Mutating an antibody Fv against a DnaJ homolog

The surface this antibody covers is mostly helical, with exposed hydrophobic side chains lying among charged and polar ones. It belongs to DnaJ homolog subfamily C member 24 isoform X2, from Percomorphaceae, and the sequence may be one domain of that protein. All structures here are predicted, and every change in binding is a computer model's judgment of them, not a measurement.

Target: MCEAAEQDLYAVLGASPSDTVQQLRHRYQRLALQYHPDRLGGQCSSEAESGVKKFLEVDAAWRILSDQNTRRQYDLQRRATSAGLASRLHSLSGGHDLEPR

Starting antibody: VH: DVQLQESGPSLVKPSQTLSLTCSVTGDSDDFDIGSWIRKFPGNRLEYMGYVFLKAADFYNPSLKSRISITRDTSKNQYYLDLNSVTTEDTATYYCANNVTDYWGQGTLVTVSA VL: DIVLTQSPATLSVTPGNSVSLSCRASQSVSKWLHWYQQKSHESPRLLIKAGYFRMSGIPSRFSGSGSGTDFTLSINSVETEDFGMYFCQQAKQLPVTFGGGTKLEIK

A model of the two together, with the target as the first chain:
Amino acid sequence: MCEAAEQDLYAVLGASPSDTVQQLRHRYQRLALQYHPDRLGGQCSSEAESGVKKFLEVDAAWRILSDQNTRRQYDLQRRATSAGLASRLHSLSGGHDLEPR
Amino acid sequence: DVQLQESGPSLVKPSQTLSLTCSVTGDSDDFDIGSWIRKFPGNRLEYMGYVFLKAADFYNPSLKSRISITRDTSKNQYYLDLNSVTTEDTATYYCANNVTDYWGQGTLVTVSA
Amino acid sequence: DIVLTQSPATLSVTPGNSVSLSCRASQSVSKWLHWYQQKSHESPRLLIKAGYFRMSGIPSRFSGSGSGTDFTLSINSVETEDFGMYFCQQAKQLPVTFGGGTKLEIK
């Protein structure tokens, strides 16, 4: 399966890996309100359904990053995945560039 | 952390409204999501819906015409109303916080004449 | 709706042995798949969030792997307290859906 957007959880929140939990909470609250079903005029359109999917992604990112243990696990995995992805792309494409997200 | 407890009737007659309350204690805030899930005989789980903030709701389309989930943040409570129940609504009902991170003990509701 | 298919339905194991439980999604759920344990007369307990993040208090013998459509919960050296029901749940899109469960029982 080709998933073009395995999004970084910090990017889902529009945040930085160096942000404090309080900064992450603020970003979560702003985004959750933006994608909240009431902001999208109820449940009548595909745009409302798209907003509800975004709301779930934002909430899930926050719930992983708001806990010290799961955030630490994520940060370690994020570093390892970036190293593994760069190695795979180098071996497959002879230096195909992959910019950090 | 949070603790959740369901309360309400254990027996409801067909065509009536099933009303349940979820009481939340611990480290909850206004931005937590209150959800309801039910487990049918035979271990099938169904996500029913959620409330976020005061008035915003999502309902599983399978229940949309019959379900209402509401919230009173001053009491740290969420409520489930399921209208026009039938015996097929017999299940163990769970409330959950933050979609499905923390679950209550569950309460068995039997719909029977 | 995204359908989650768990296999096997029942898994008999002698304590001390290792097992793997499978969950397959009808379409990609990215990493947004969670694993729960439910013992008789208890509420579900979240074990693994988003494919691999083990929750606080969950023993390290539990681990999750996979992404997209194919996910695995692994239990290394099963202990007697591990017997019960295990189910997966996707949180990629609404409605949130659950797998049918795998019963882990003593052999």

Numbering is sequential along each chain. Antibody residues are marked VH or VL, and unmarked residues are the target's.

Q: VH Asp32 forms a salt bridge with the target's Arg63. What follows from mutating VH aspartate 32 to tryptophan?

A: The mutation is predicted to diminish binding, so the starting design remains the current lead. No reliable pose emerges, and either the lost charge or the added bulk could be responsible.

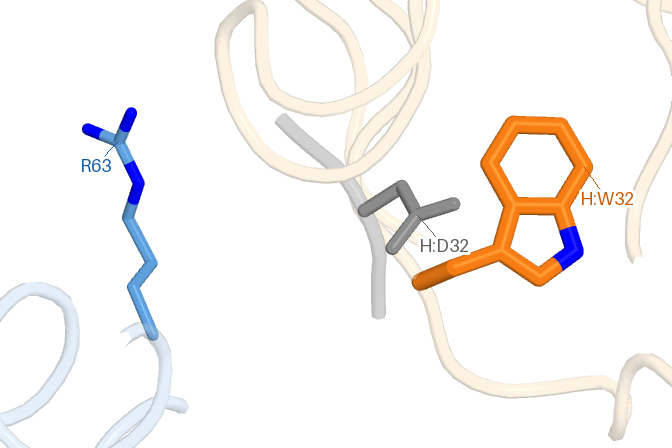
VH aspartate 32 to tryptophan beside Arg63, with the old side chain gray, the new one orange and the target blue. The close-ups each come from a single predicted structure, whose polar contacts are dashed; the text goes by what most predictions agree on, which may be fewer bonds.

Q: A variant changes VH isoleucine 33 to tyrosine, VH tyrosine 50 to aspartate, VL tyrosine 52 to tryptophan and VL serine 56 to aspartate. Both original VH residues touch Phe55, and VH Ile33 also meets Asp59. The VL pair hydrogen-bond to Gln77 and Asn69, respectively. How does it fare?

A: It comes out behind in the prediction, with no dependable placement. Disturbed packing around Phe55 is one possible cause.

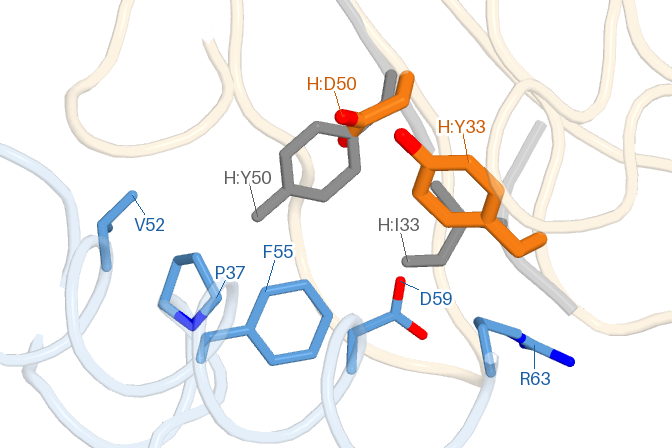
VH isoleucine 33 to tyrosine and tyrosine 50 to aspartate, overlaid on the earlier pose near Phe55 and Asp59.

Q: VH Tyr50 touches Phe55, VL Ser56 bonds to Asn69, and VL Leu94 rests against Val52 and Leu56. What about VH tyrosine 50 to arginine, VL serine 56 to valine and VL leucine 94 to asparagine?

A: Predicted binding is about level, and the current lead stays. In a shifted pose, VH Arg50 touches Phe55 and pairs with Asp59, while VL Val56 lies against Asn69. VL Asn94 only grazes its neighbors and VH Asp32 loses its salt bridge, so gains and losses may cancel.

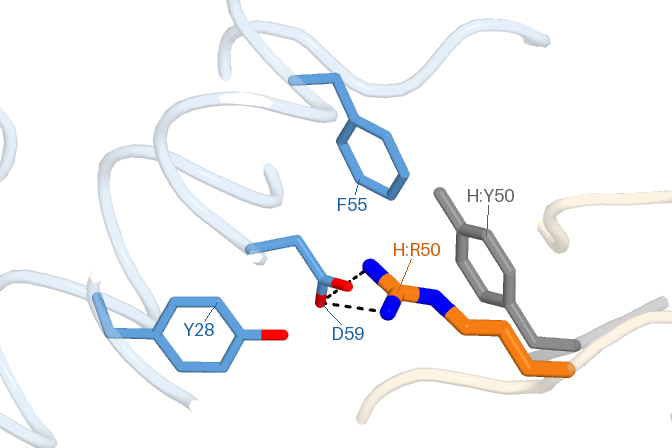
VH tyrosine 50 to arginine near Tyr28, Phe55 and Asp59, with the old binder overlaid on the new pose.

Q: Consider VH tyrosine 50 to isoleucine, VH valine 99 to isoleucine and VL arginine 54 to asparagine. The tyrosine meets Phe55, the valine brushes Leu56 and Asp59, and the arginine's backbone bonds to Gln73. What happens?

A: Binding is predicted to diminish. The pose is too uncertain for contacts to explain why.

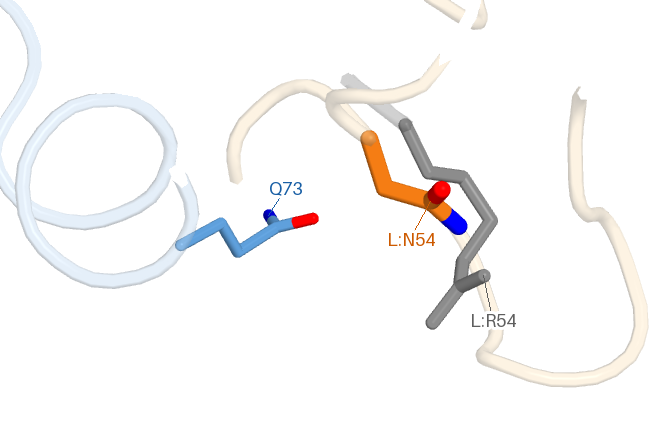
VL arginine 54 to asparagine beside Gln73.

Q: VH Asp29 pairs with Arg25, VH Tyr50 meets Phe55, VL Tyr52 bonds to Gln77, and VL Leu94 touches Val52 and Leu56. What comes of VH aspartate 29 to serine, VH tyrosine 50 to aspartate, VL tyrosine 52 to asparagine and VL leucine 94 to methionine?

A: The prediction puts this variant behind and cannot place it securely. Giving up a salt bridge and two aromatic rings together may be too costly.

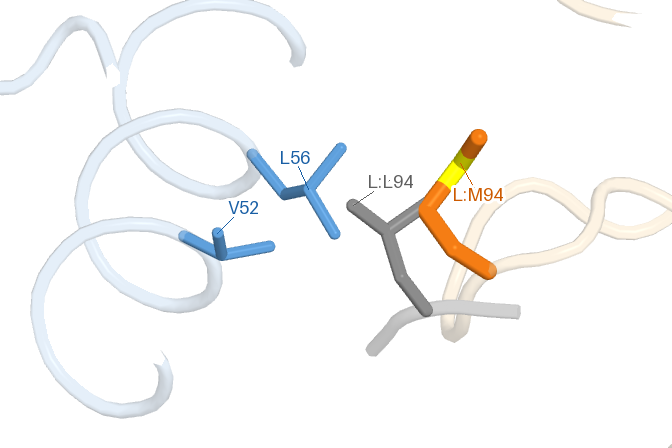
VL leucine 94 to methionine beside Val52 and Leu56.

Q: VH Phe52 touches Ala32, His36 and Phe55. VL Trp32 covers Leu9, Ala60 and Ile64, VL Phe53 covers Ile64, Thr70, Gln73 and Tyr74, and VL Ser28 has no consistent partner. What is the effect of VH phenylalanine 52 to threonine with VL serine 28 to valine, VL tryptophan 32 to valine and VL phenylalanine 53 to glutamine?

A: Together they are predicted to diminish binding, leaving no clear pose. The smaller replacements probably cover less hydrophobic surface, though no single one can be blamed.

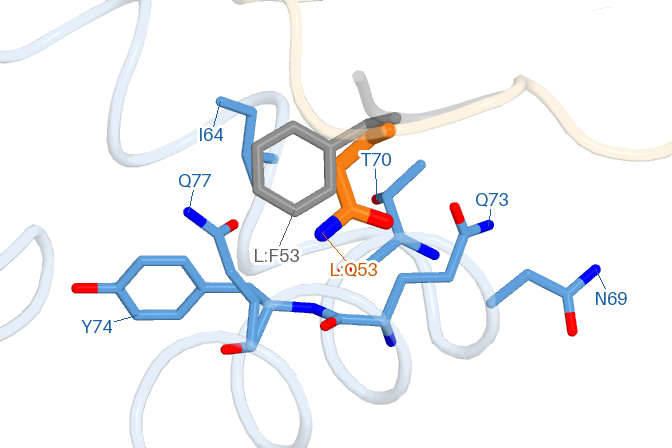
VL phenylalanine 53 to glutamine, overlaid on the earlier pose near Ile64, Thr70, Gln73 and Tyr74.

Q: VH Ile33, in the first VH binding loop, lies against Phe55 and Asp59. What does VH isoleucine 33 to arginine do?

A: It is predicted to boost binding, and the variant becomes the current lead. VH Arg33 forms a salt bridge with Asp59, which likely suits that acid better than a hydrocarbon neighbor. The pose also shifts: VH Phe52 gains Tyr28 and Leu33, while VH Phe31 loses its contacts.

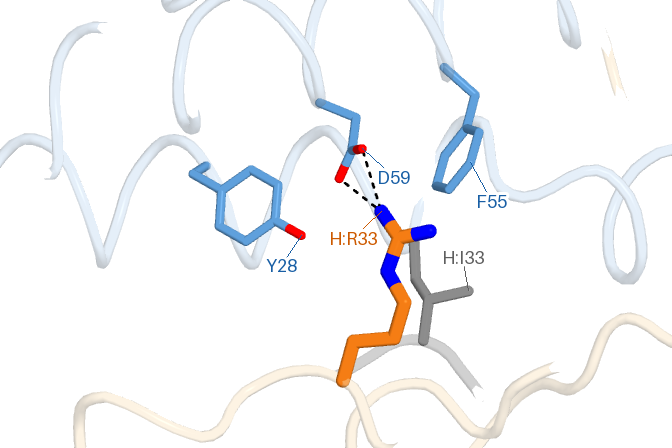
VH isoleucine 33 to arginine near Tyr28, Phe55 and Asp59.

Q: VH Phe52 now touches Tyr28, Ala32 and Leu33, VH Phe58 grazes His36, and the VL Arg54 backbone bonds to Asn69 and Gln73. How do VH phenylalanine 52 to histidine, VH phenylalanine 58 to isoleucine and VL arginine 54 to serine perform?

A: They come out behind in the prediction. VH His52 hydrogen-bonds to Tyr28, VH Ile58 meets Pro37, and VL Ser54 keeps the backbone bonds. The new contacts may not repay the lost phenylalanine packing, and VH Tyr50 also loses its hold on His36.

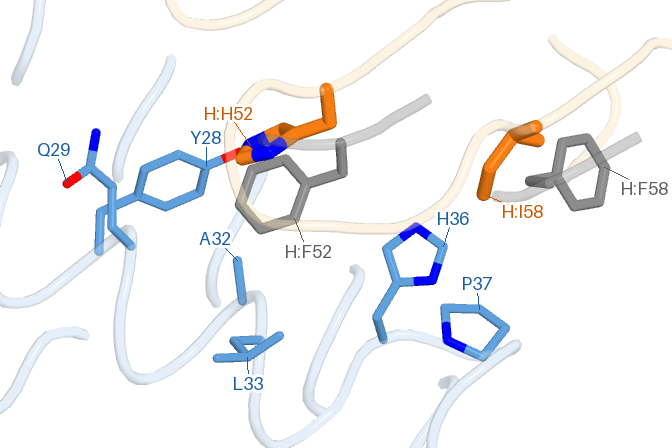
VH phenylalanine 52 to histidine and phenylalanine 58 to isoleucine near Tyr28, Ala32, Leu33, His36 and Pro37.

Q: VH Leu53 leans on Gln29. Does VH leucine 53 to threonine matter?

A: The prediction hardly moves, and the mutation is not kept. The threonine just brushes Leu33. A hydrogen bond gained from VH Asp32 to Trp62 may offset one lost from VL Gln89 to Arg63.

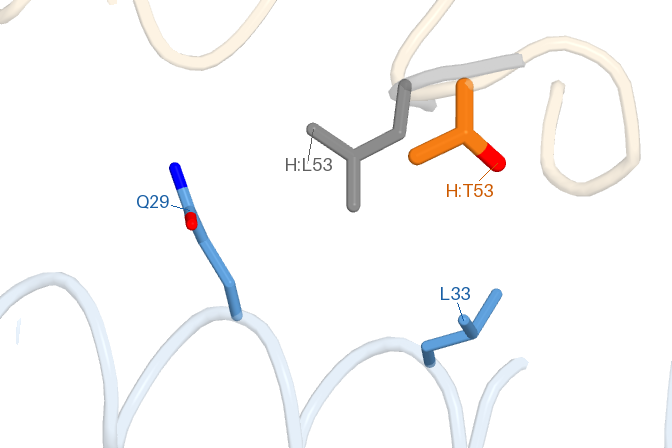
VH leucine 53 to threonine near Gln29 and Leu33.

Q: VH Ala56 touches His36 in a target loop. What about VH alanine 56 to leucine?

A: Predicted binding is essentially unchanged, so the current lead stands. The leucine reaches both Leu33 and His36, but the extra contact brings no evident benefit.

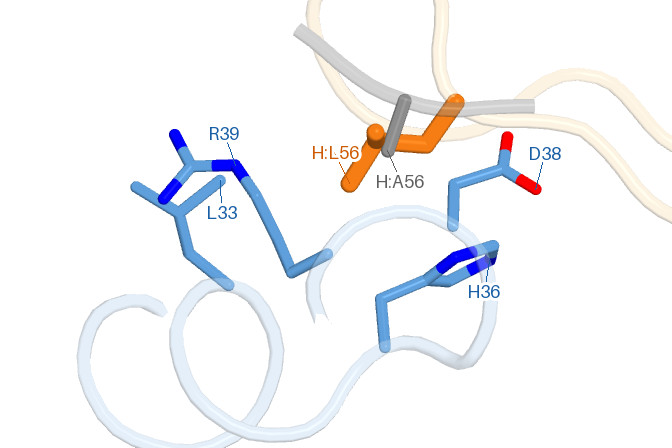
VH alanine 56 to leucine near Leu33, His36 and Asp38.

Q: In the current lead, VH Asp32 rests against Gln29 and hydrogen-bonds to it. What follows from VH aspartate 32 to glycine?

A: This variant comes out far behind in the prediction, without a settled pose. Glycine removes the side chain and may loosen the loop. Since tryptophan also fares poorly here, a small polar or acidic group seems preferred.

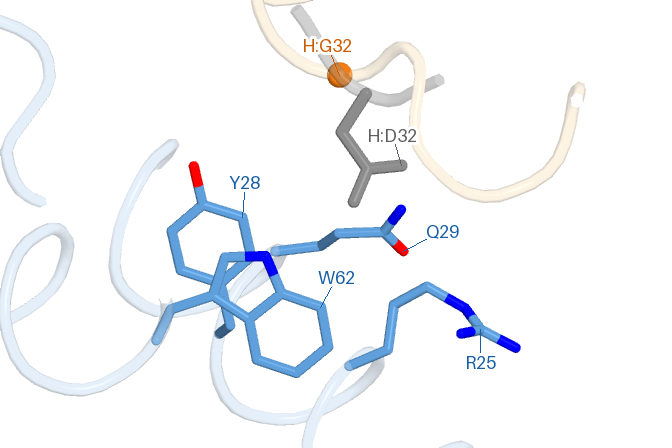
VH aspartate 32 to glycine near Arg25, Tyr28, Gln29 and Trp62.

Q: VH Phe31 lacks a stable contact, VH Arg33 pairs with Asp59, VH Ala56 touches His36, and VH Val99 touches Arg63. What results from phenylalanine 31 to tryptophan, arginine 33 to isoleucine, alanine 56 to leucine and valine 99 to arginine, all in VH?

A: The set is predicted to boost binding and is carried forward whole. VH Trp31 spreads over Tyr28, Gln29 and Leu33, with a backbone hydrogen bond to Arg63. The restored VH Ile33 meets Phe55, VH Leu56 touches His36 and Asp38, and VH Arg99 takes over the bridge to Asp59. Supplying the charge from another loop plausibly allows both pairing and packing, though no mutation can be credited alone.

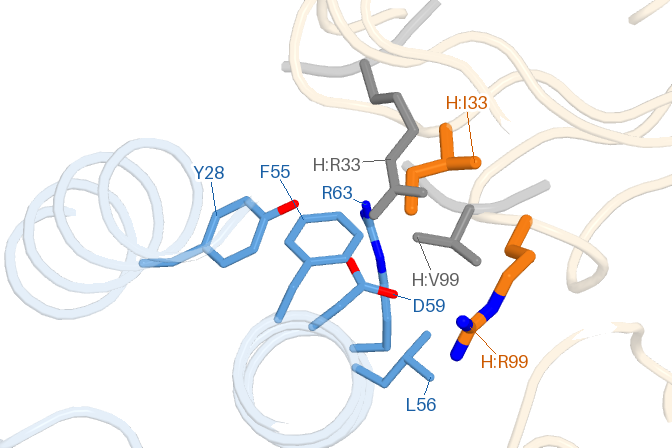
VH valine 99 to arginine and arginine 33 to isoleucine near Phe55, Asp59 and Arg63.

Q: VH Asp29 pairs with Arg25, while VH Trp31 and VH Leu56 sit as just described. How does a variant with VH aspartate 29 to isoleucine, VH tryptophan 31 to leucine and VH leucine 56 to serine compare?

A: Predicted binding diminishes sharply, and the pose is unresolved. Losing a charge pair while shrinking two packing residues is a likely explanation.

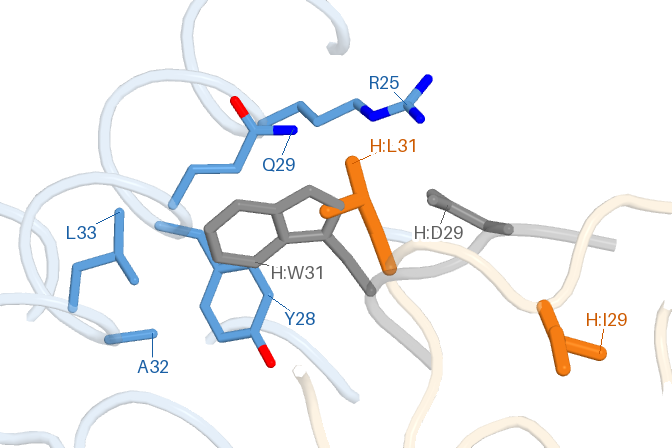
VH tryptophan 31 to leucine and aspartate 29 to isoleucine near Arg25, Tyr28, Gln29 and Leu33.

Q: VH Trp31 covers the Leu33 patch, VL Phe53 covers the Ile64 patch, and VH Tyr102 makes no lasting contact. What about VH tryptophan 31 to isoleucine, VH tyrosine 102 to histidine and VL phenylalanine 53 to asparagine?

A: The prediction leaves this variant far behind, with no trustworthy pose. It may weaken packing at both patches at once.

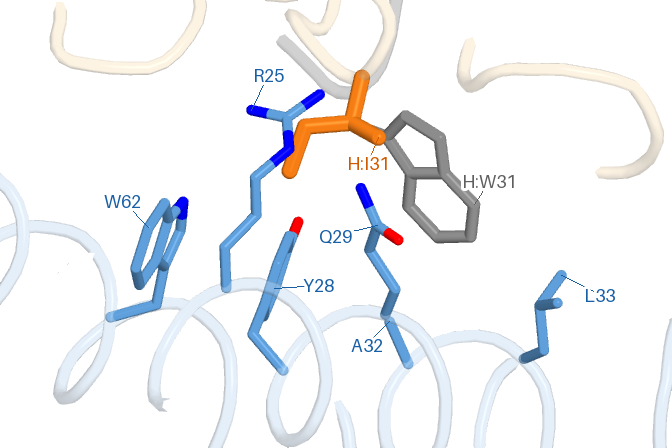
VH tryptophan 31 to isoleucine, overlaid on the earlier pose near Tyr28, Gln29 and Leu33.

Q: VL Phe53 sits among Ile64, Thr70, Gln73 and Tyr74. What does VL phenylalanine 53 to serine do alone?

A: It is predicted to diminish binding greatly. No firm pose is available, but serine is presumably too small and polar to cover this patch.

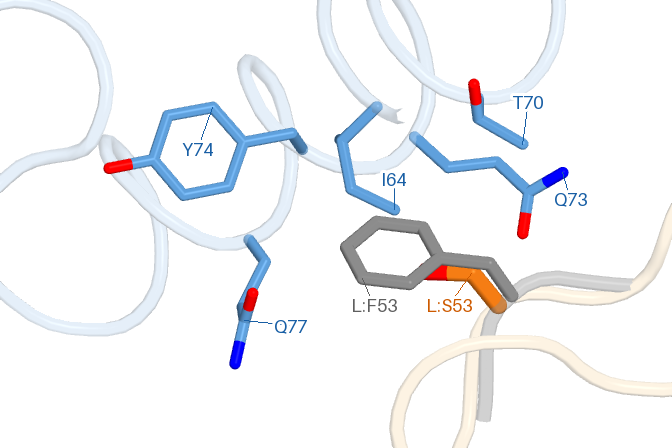
VL phenylalanine 53 to serine, overlaid on the earlier pose near Ile64, Thr70, Gln73 and Tyr74.

Q: VH Asp57 lies near the similarly charged Asp38, VH Asn98 grazes Arg63, and VL Phe53 occupies the same patch. What comes of VH aspartate 57 to lysine, VH asparagine 98 to histidine and VL phenylalanine 53 to leucine?

A: The variant comes out ahead in the prediction and becomes the current lead. VH Lys57 only skims His36 and Asp38, so any benefit there may be relief from repulsion. VH His98 hydrogen-bonds to Asp59. VL Leu53 still covers Ile64, Thr70 and Gln73, suggesting that this position needs hydrophobic bulk but not necessarily a ring. The separate contributions are unknown.

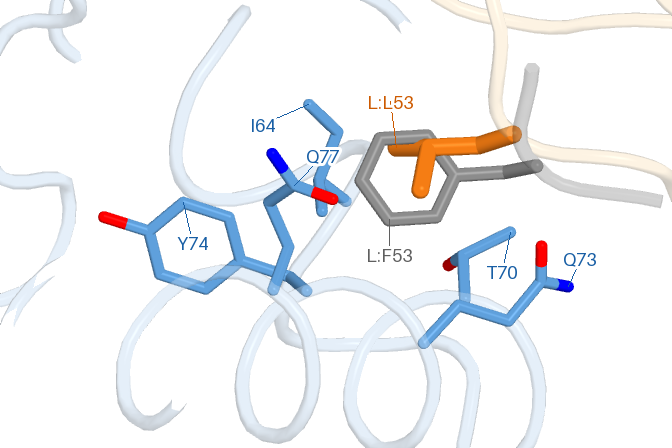
VL phenylalanine 53 to leucine near Ile64, Thr70, Gln73 and Tyr74.

This variant is the best overall, far ahead of the start in the prediction, although its modelled interface is only moderately certain. It carries VH Trp31, VH Leu56, VH Lys57, VH His98, VH Arg99 and VL Leu53.

Final antibody: VH: DVQLQESGPSLVKPSQTLSLTCSVTGDSDDWDIGSWIRKFPGNRLEYMGYVFLKALKFYNPSLKSRISITRDTSKNQYYLDLNSVTTEDTATYYCANHRTDYWGQGTLVTVSA VL: DIVLTQSPATLSVTPGNSVSLSCRASQSVSKWLHWYQQKSHESPRLLIKAGYLRMSGIPSRFSGSGSGTDFTLSINSVETEDFGMYFCQQAKQLPVTFGGGTKLEIK

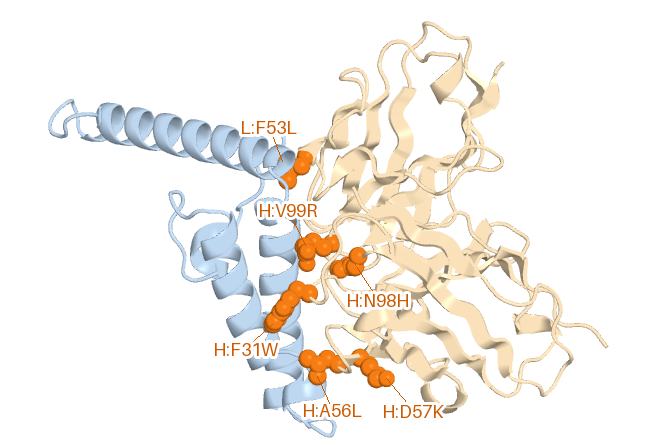
The final complex, with the target pale blue, the binder pale orange and side chains that differ from the start as orange spheres.

Against this target, the predictions favor substantial hydrophobic side chains on both chains: VH Trp31 over Gln29 and Leu33, VH Phe52 over Ala32, His36 and Phe55, and VL Trp32 with leucine or phenylalanine at VL 53 around Ile64. The evidence is most direct for VL 53, the only one of these mutated alone.

They also favor a positive or hydrogen-bonding partner for Asp59, finally VH His98, and perhaps the absence of an acid near Asp38. Arg63 ends up paired with VH Asp101, hydrogen-bonded by VL His34 and VL Tyr36, and flanked by VH Arg99. The predictions disfavor glycine or tryptophan at VH 32, a small polar residue at VL 53, and trading several aromatic contacts for smaller side chains at once.